Student: The target is the lasso peptide biosynthesis PqqD family chaperone from Amycolatopsis halotolerans.

Target sequence: MATANDCVRAEKRELTLALQLSDHVTMTSVDDSVVLLDERKGRYWQLNSTAAGILRELVAGSRPEDLRDRLAAASGADRDTVERDMRDFVRQLQSAGLISGR

Starting antibody Fv, numbered sequentially along each chain: VH: QVQLQESGPGLVKPSETLSVTCTVSGGSSISGFYYWGWIRQPPGKGLEWIGSIIGGRITYYNPSLKSRVTISVDTSKNQFSLKLSSVTAADTAVYYCARGGNDETGRGIILILTYFQHWGQGTLVTVSS VL: DIQMTQSPSTLSASVGDSVTITCRASQSISNYLAWYQQKPGKAPKLLIYKASTLQSGVPSRFSGSGSGTEFTLTISSLQPDDFATYYCQQDDSYPYTFGQGTKLEIK

Co-folded model of the target and the binder:
Amino acid sequence: MATANDCVRAEKRELTLALQLSDHVTMTSVDDSVVLLDERKGRYWQLNSTAAGILRELVAGSRPEDLRDRLAAASGADRDTVERDMRDFVRQLQSAGLISGR
Amino acid sequence: QVQLQESGPGLVKPSETLSVTCTVSGGSSISGFYYWGWIRQPPGKGLEWIGSIIGGRITYYNPSLKSRVTISVDTSKNQFSLKLSSVTAADTAVYYCARGGNDETGRGIILILTYFQHWGQGTLVTVSS
Amino acid sequence: DIQMTQSPSTLSASVGDSVTITCRASQSISNYLAWYQQKPGKAPKLLIYKASTLQSGVPSRFSGSGSGTEFTLTISSLQPDDFATYYCQQDDSYPYTFGQGTKLEIK
């Protein structure tokens, strides 16, 4: 039987899985970067090449843990720091209404 | 600092196409990720946003004008232009080009600002027979 | 479309007065509101964005407040240079719309 701590950890992971662009948001590639358009608000966001790559992988269904490990290896940063940075990135996009899902 | 200057014909006949060009100077490229906009003001009246272009590629138009408006760029001259078709006297206005800014939010995310920090001086276009 | 209504349409005041101009949105726009100053024959100049943030180079006697549907521009200790027309603009939702303007005239 899973403990309460195991259930909380599983819920946290699931909250960062299965991300998708919000229904009113479109993504357009411009050179190495990406522009996100909120079509209801007419608001535009630019993601640089690194941020665009992270978003593309997560929307395509890459596991956050696998992406975290690849980013940590590539940058030399510790895994927990990269995981925190990825969570903050996702929360910023969610707060802006650009992505949704669990 | 970015500078913007409108140029256009001054007079356009009804049912024809109004065309105004914005020349951008001062080290800013029209391919930059800014909200590059067209705004108009009928004499003695208020301001109306016509449309914008972002990164030299992505256009966004006021729905009230969308069927008649086109914004295009000439990157070699660092210019962007407005064309408004099938004009009437109601399209008589001072036409402004303008540029917004951007706001870095961190993590490689930049908000492209939709309020205008830099304006041209405007050019009057009169629609009359 | 979000309708922006300014009041008053015309305001008379003297140098040294403090004045307040109101902008009302037909629906909540959070803090996505900008204020512009326009003098005759000239382009608008950005004064305030995000309802209360002063644009670089704008004198501190200008201030903005509000959120949701009601917003104010306050000009304390009016100077001769401040007599102009003022516009608000919402940039929350497409299409971005302007108020009809408030003309501030010397008494």

All structures and binding effects here are computed by a model, not measured.

What does heavy F33->S in CDR-H1 do?

Tutor: Predicted binding is reduced. The phenylalanine lies against target V30 and Q46. Serine keeps touching Q46 and hydrogen bonds to it, but loses V30, as does heavy R57. The new bond probably cannot make up for the lost nonpolar surface. The starting design remains the reference.

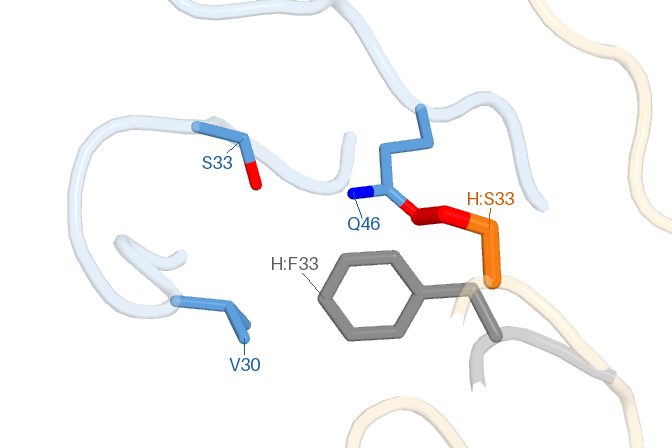
Heavy F33->S near target V30, S33 and Q46, with the old side chain gray, the new one orange and target residues blue. Here and below, any dashes link polar atoms that lie close in one sampled model; the discussion ignores those that don't recur across predictions.

Student: What about heavy Y35->F + R107->Y?

Tutor: Predicted affinity increases, and this design becomes the reference. Heavy 35 rests on target Y44 with or without its hydroxyl. In CDR-H3, tyrosine gives up arginine's salt bridges to target D85 and D88, but lies along D85, D88, F89 and Q92 and hydrogen bonds to D88. A broad ring may suit that helical surface, though either mutation could be responsible.

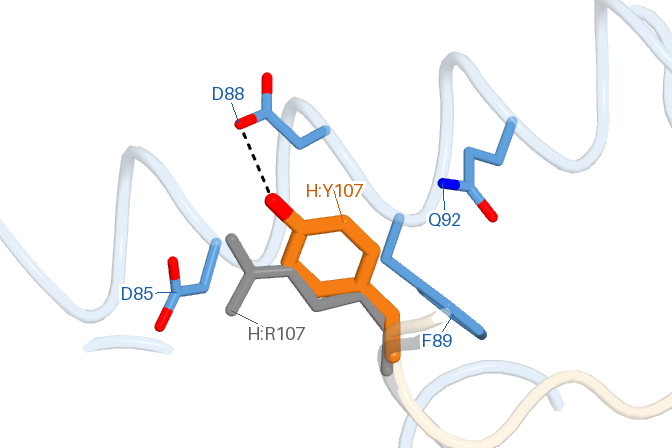
Heavy R107->Y with target D85, D88, F89 and Q92.

Student: And light D92->L + Y96->L, in CDR-L3?

Tutor: That design is predicted to bind worse, so both are dropped. Light D92 forms salt bridges with target K41 and R43, while light Y96 hydrogen bonds to target Y44 and the G42 backbone. The leucines supply none of these bonds and make little contact. This patch seems to prefer polar partners, but the two losses cannot be separated.

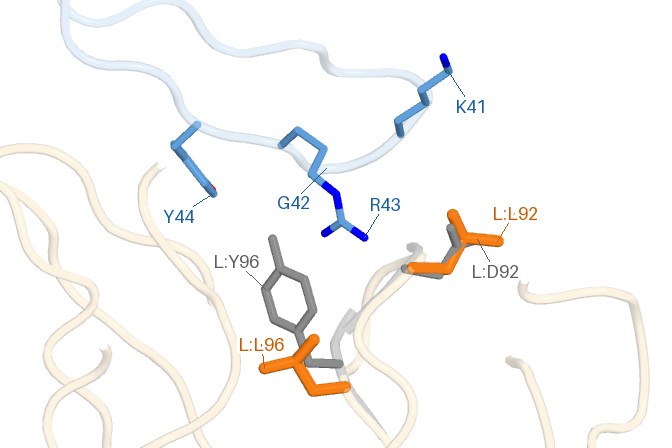
Light D92->L + Y96->L with target K41, G42, R43 and Y44.

Student: How does heavy Y107->F + light Y94->N fare?

Tutor: Predicted binding is unchanged, and the reference stands. Phenylalanine covers the same four target residues without the hydrogen bond to D88, while heavy T105 gains one to target Q92. Light 94 only grazes the target before and after.

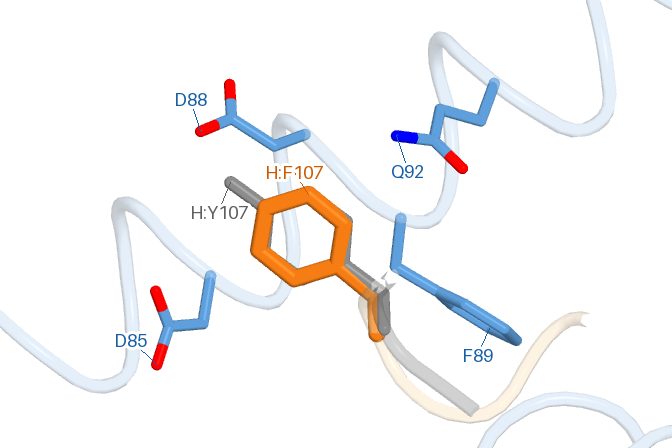
Heavy Y107->F with target D85, D88, F89 and Q92.

Student: And heavy Y107->F + light S93->T?

Tutor: Again, predicted affinity holds steady, and neither is kept. The ring sits as before, and light 93 stays at the fringe near target K41. Together, these two designs suggest that the hydroxyl of heavy Y107 is dispensable.

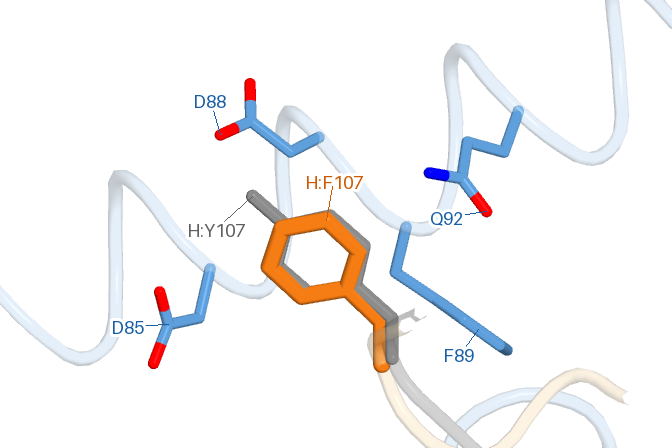
Heavy Y107->F beside target D85, D88, F89 and Q92.

Student: What happens with heavy F35->I?

Tutor: It is predicted to bind about as well, so F35 stays. Isoleucine loses steady contact with target Y44, and heavy Y60 and T114 lose theirs too. Apparently this part of the packing around Y44 is not essential.

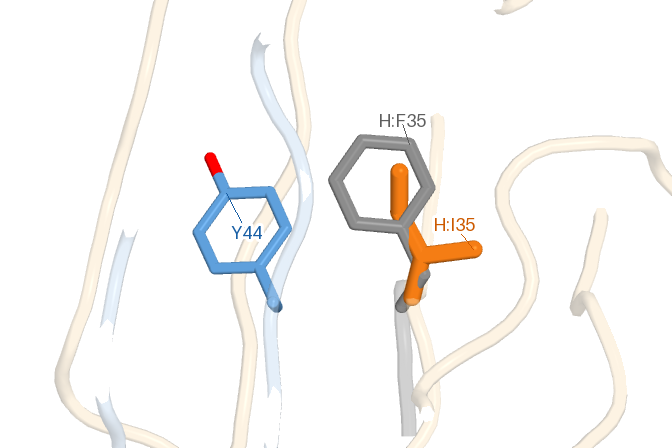
Heavy F35->I with target Y44.

Student: What about heavy G55->A in CDR-H2?

Tutor: This mutation is expected to enhance affinity and joins the reference. Glycine hardly reaches target V30, whereas alanine's methyl group settles against it. That small hydrophobic contact may help, and alanine may also make the loop less flexible.

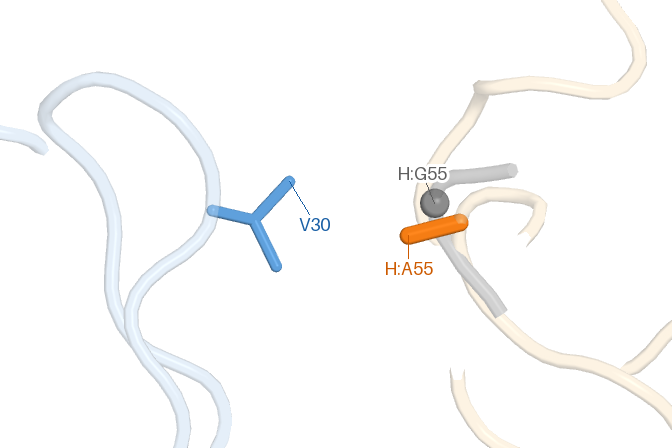
Heavy G55->A with target V30.

Student: And heavy I112->Q in CDR-H3?

Tutor: Predicted affinity decreases sharply, so isoleucine stays. It pairs backbone to backbone with target Y44 and presses its side chain against Y44 and W45. Glutamine keeps the backbone bond and the Y44 contact but loses W45, and light Y96 loses its bond to Y44. A polar amide is probably poorly suited to this aromatic setting, and isoleucine's branching also favors a strand conformation.

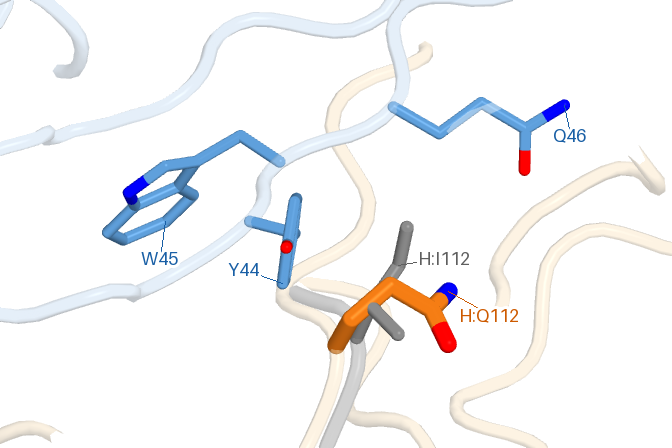
Heavy I112->Q with target Y44, W45 and Q46.

Student: What does heavy F33->W do?

Tutor: The design is predicted to bind worse and is set aside. Tryptophan touches the same target residues as phenylalanine: V30, S33, V35 and Q46. However, heavy A55 loses target V30, heavy R57 loses a bond to the target S29 backbone, and heavy I112 loses target W45. The larger ring may displace its neighbors. With serine also worse, phenylalanine looks well sized.

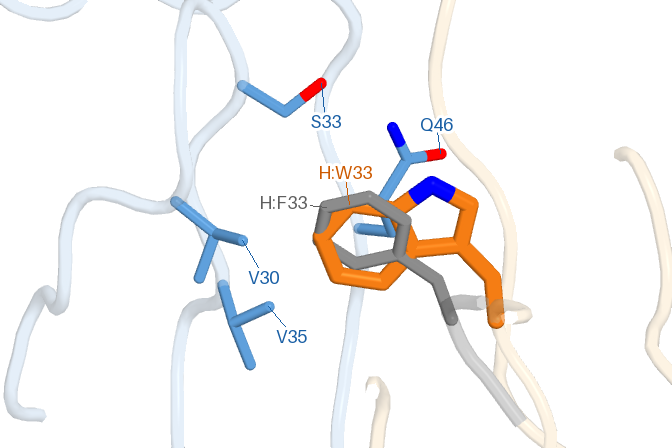
Heavy F33->W with target V30, S33, V35 and Q46.

Student: And heavy A55->Y?

Tutor: It is expected to reduce affinity, so alanine remains. Tyrosine still meets target V30 and adds a hydrogen bond to target D31, but heavy R57 comes off V30 and heavy I112 off target W45. There may be room for a methyl group here, but not comfortably for a ring.

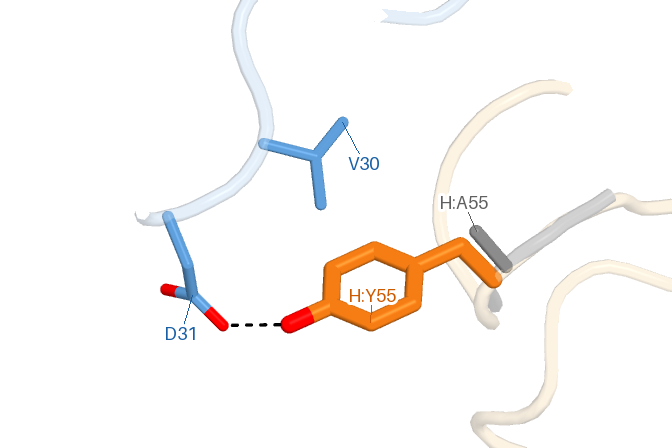
Heavy A55->Y with target V30 and D31.

Student: How about light Y94->L?

Tutor: Predicted binding is unchanged, and tyrosine is retained. Leucine exchanges a backbone hydrogen bond with target K41 for packing against target G42 and Y44. Light D92 also loses its salt bridge to K41, and light Y96 its bond to Y44. Gains and losses may roughly cancel.

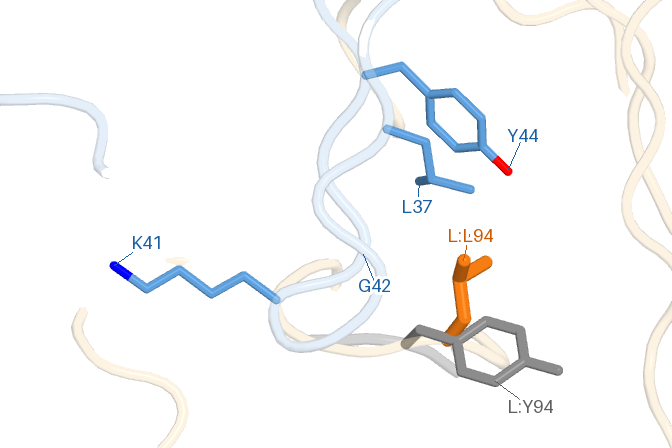
Light Y94->L with target L37, K41, G42 and Y44.

Student: And light D92->E?

Tutor: Predicted affinity stays level, so the reference does not change. Glutamate preserves both salt bridges, to target K41 and R43, and adds a hydrogen bond from its backbone to R43. These long, flexible partners seem to accommodate either acid.

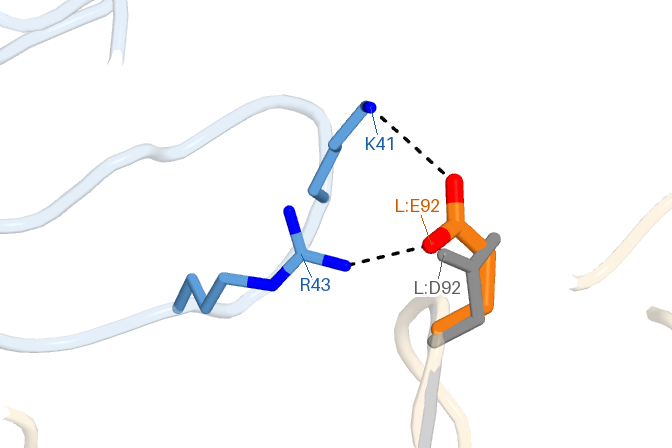
Light D92->E with target K41 and R43.

Student: What happens with heavy Y60->S in CDR-H2?

Tutor: Predicted binding is improved, making this the new reference. Tyrosine lies against target G42 and Y44, whereas serine only brushes Y44. Heavy L111 gains contact with target R43, but other contacts disappear, including heavy A55 with target V30. Relief of crowding is possible, though the contacts do not explain the gain.

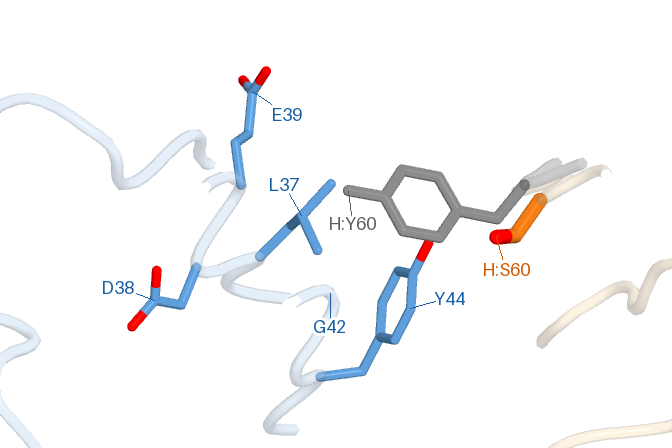
Heavy Y60->S with target L37, D38, E39, G42 and Y44.

Student: What about the reversal, heavy Y107->R?

Tutor: There is no real change in predicted binding, and tyrosine stays. Arginine forms a salt bridge with target D88 and touches F89, in place of the ring's wider coverage. Either chemistry seems to serve in this background, which cautions against crediting the earlier gain to tyrosine alone.

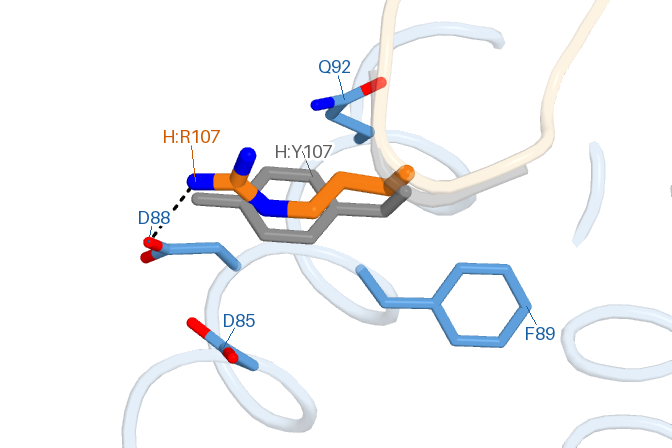
Heavy Y107->R with target D85, D88, F89 and Q92.

Student: And heavy L111->Y in CDR-H3?

Tutor: The design is predicted to bind similarly and is not adopted. Both side chains lie against target R43 and W45, so the site appears to accept an aliphatic or an aromatic group.

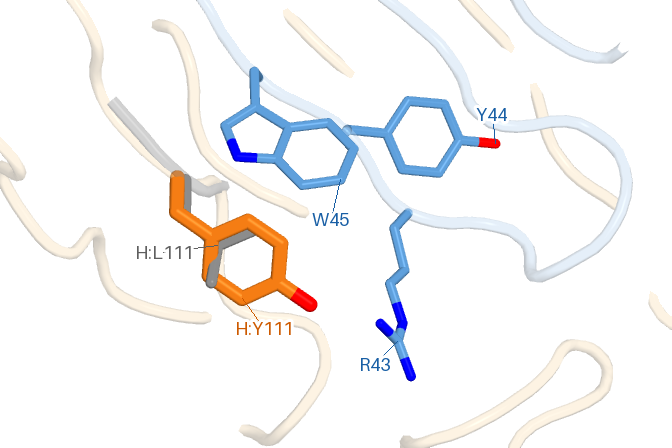
Heavy L111->Y with target R43, Y44 and W45.

Student: What does heavy S60->P + I109->P do?

Tutor: Predicted affinity decreases, and the reference stands. Heavy P60 packs against target Y44. Heavy P109 keeps isoleucine's contacts with target W45, F89, Q92 and L93 and adds L98. Yet heavy T105 loses its hydrogen bonds to Q92, and heavy F35 leaves Y44. Proline's constrained backbone might distort either loop, so neither mutation can be singled out.

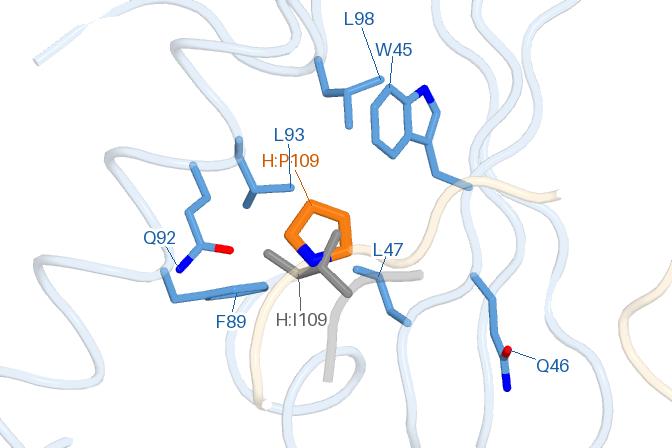
Heavy I109->P with target W45, Q46, L47, F89, Q92, L93 and L98.

Student: How about light S93->R?

Tutor: Predicted binding is unaffected, so serine remains. It scarcely touches target K41, whereas arginine lies against that lysine and brings two positive charges together. Added packing may offset the repulsion.

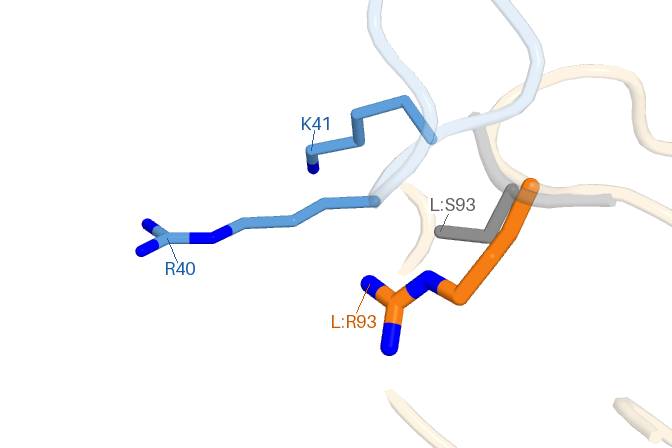
Light S93->R with target R40 and K41.

Student: And light D92->Q?

Tutor: Predicted affinity is about the same, and aspartate is kept. Glutamine loses the salt bridges to target K41 and R43, but hydrogen bonds to R43 through both side chain and backbone. A neutral polar group seems sufficient, so lost charge alone probably does not explain the earlier double leucine result.

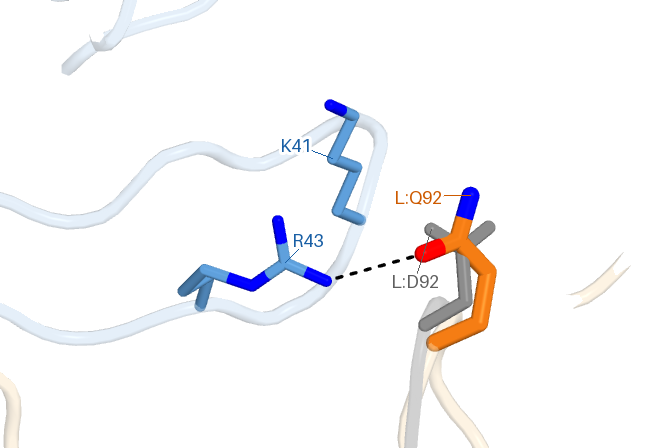
Light D92->Q with target K41 and R43.

Student: Which design comes out best overall?

Tutor: The one carrying heavy Y35->F + G55->A + Y60->S + R107->Y, with the light chain unaltered. It is predicted to bind far better than the start, and its modelled interface is confident.

Its sequence is: VH: QVQLQESGPGLVKPSETLSVTCTVSGGSSISGFYFWGWIRQPPGKGLEWIGSIIAGRITSYNPSLKSRVTISVDTSKNQFSLKLSSVTAADTAVYYCARGGNDETGYGIILILTYFQHWGQGTLVTVSS VL: DIQMTQSPSTLSASVGDSVTITCRASQSISNYLAWYQQKPGKAPKLLIYKASTLQSGVPSRFSGSGSGTEFTLTISSLQPDDFATYYCQQDDSYPYTFGQGTKLEIK

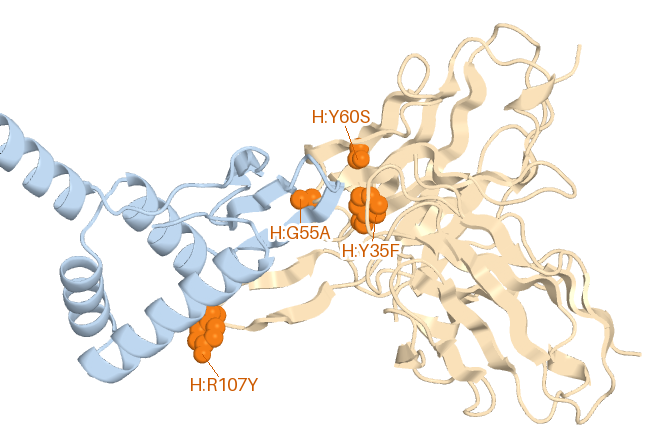
The whole final complex, with the target pale blue, the binder pale orange and side chains that differ from the start as orange spheres.

Student: So what does this target want from a binder?

Tutor: The predictions favor a CDR-H3 that runs along the target's strand, with heavy G108, I110 and I112 pairing backbones with target N48, Q46 and Y44. Hydrophobic side chains accompany that pairing: heavy I112 against target Y44 and W45, leucine or tyrosine at heavy 111, and heavy I109 among target W45, F89, Q92 and L93. Heavy 107 can meet the neighboring helix with an aromatic ring or arginine.

Around target V30, they favor phenylalanine at heavy 33 and alanine at heavy 55. Near target Y44, serine is preferred to tyrosine at heavy 60. For target K41, G42 and R43, they favor an acid or glutamine at light 92, together with light Y96, while light 93 and 94 are tolerant.

Above all, they argue against glutamine at heavy 112. They also disfavor serine or tryptophan at heavy 33, tyrosine at heavy 55, paired prolines at heavy 60 and 109, and paired leucines at light 92 and 96.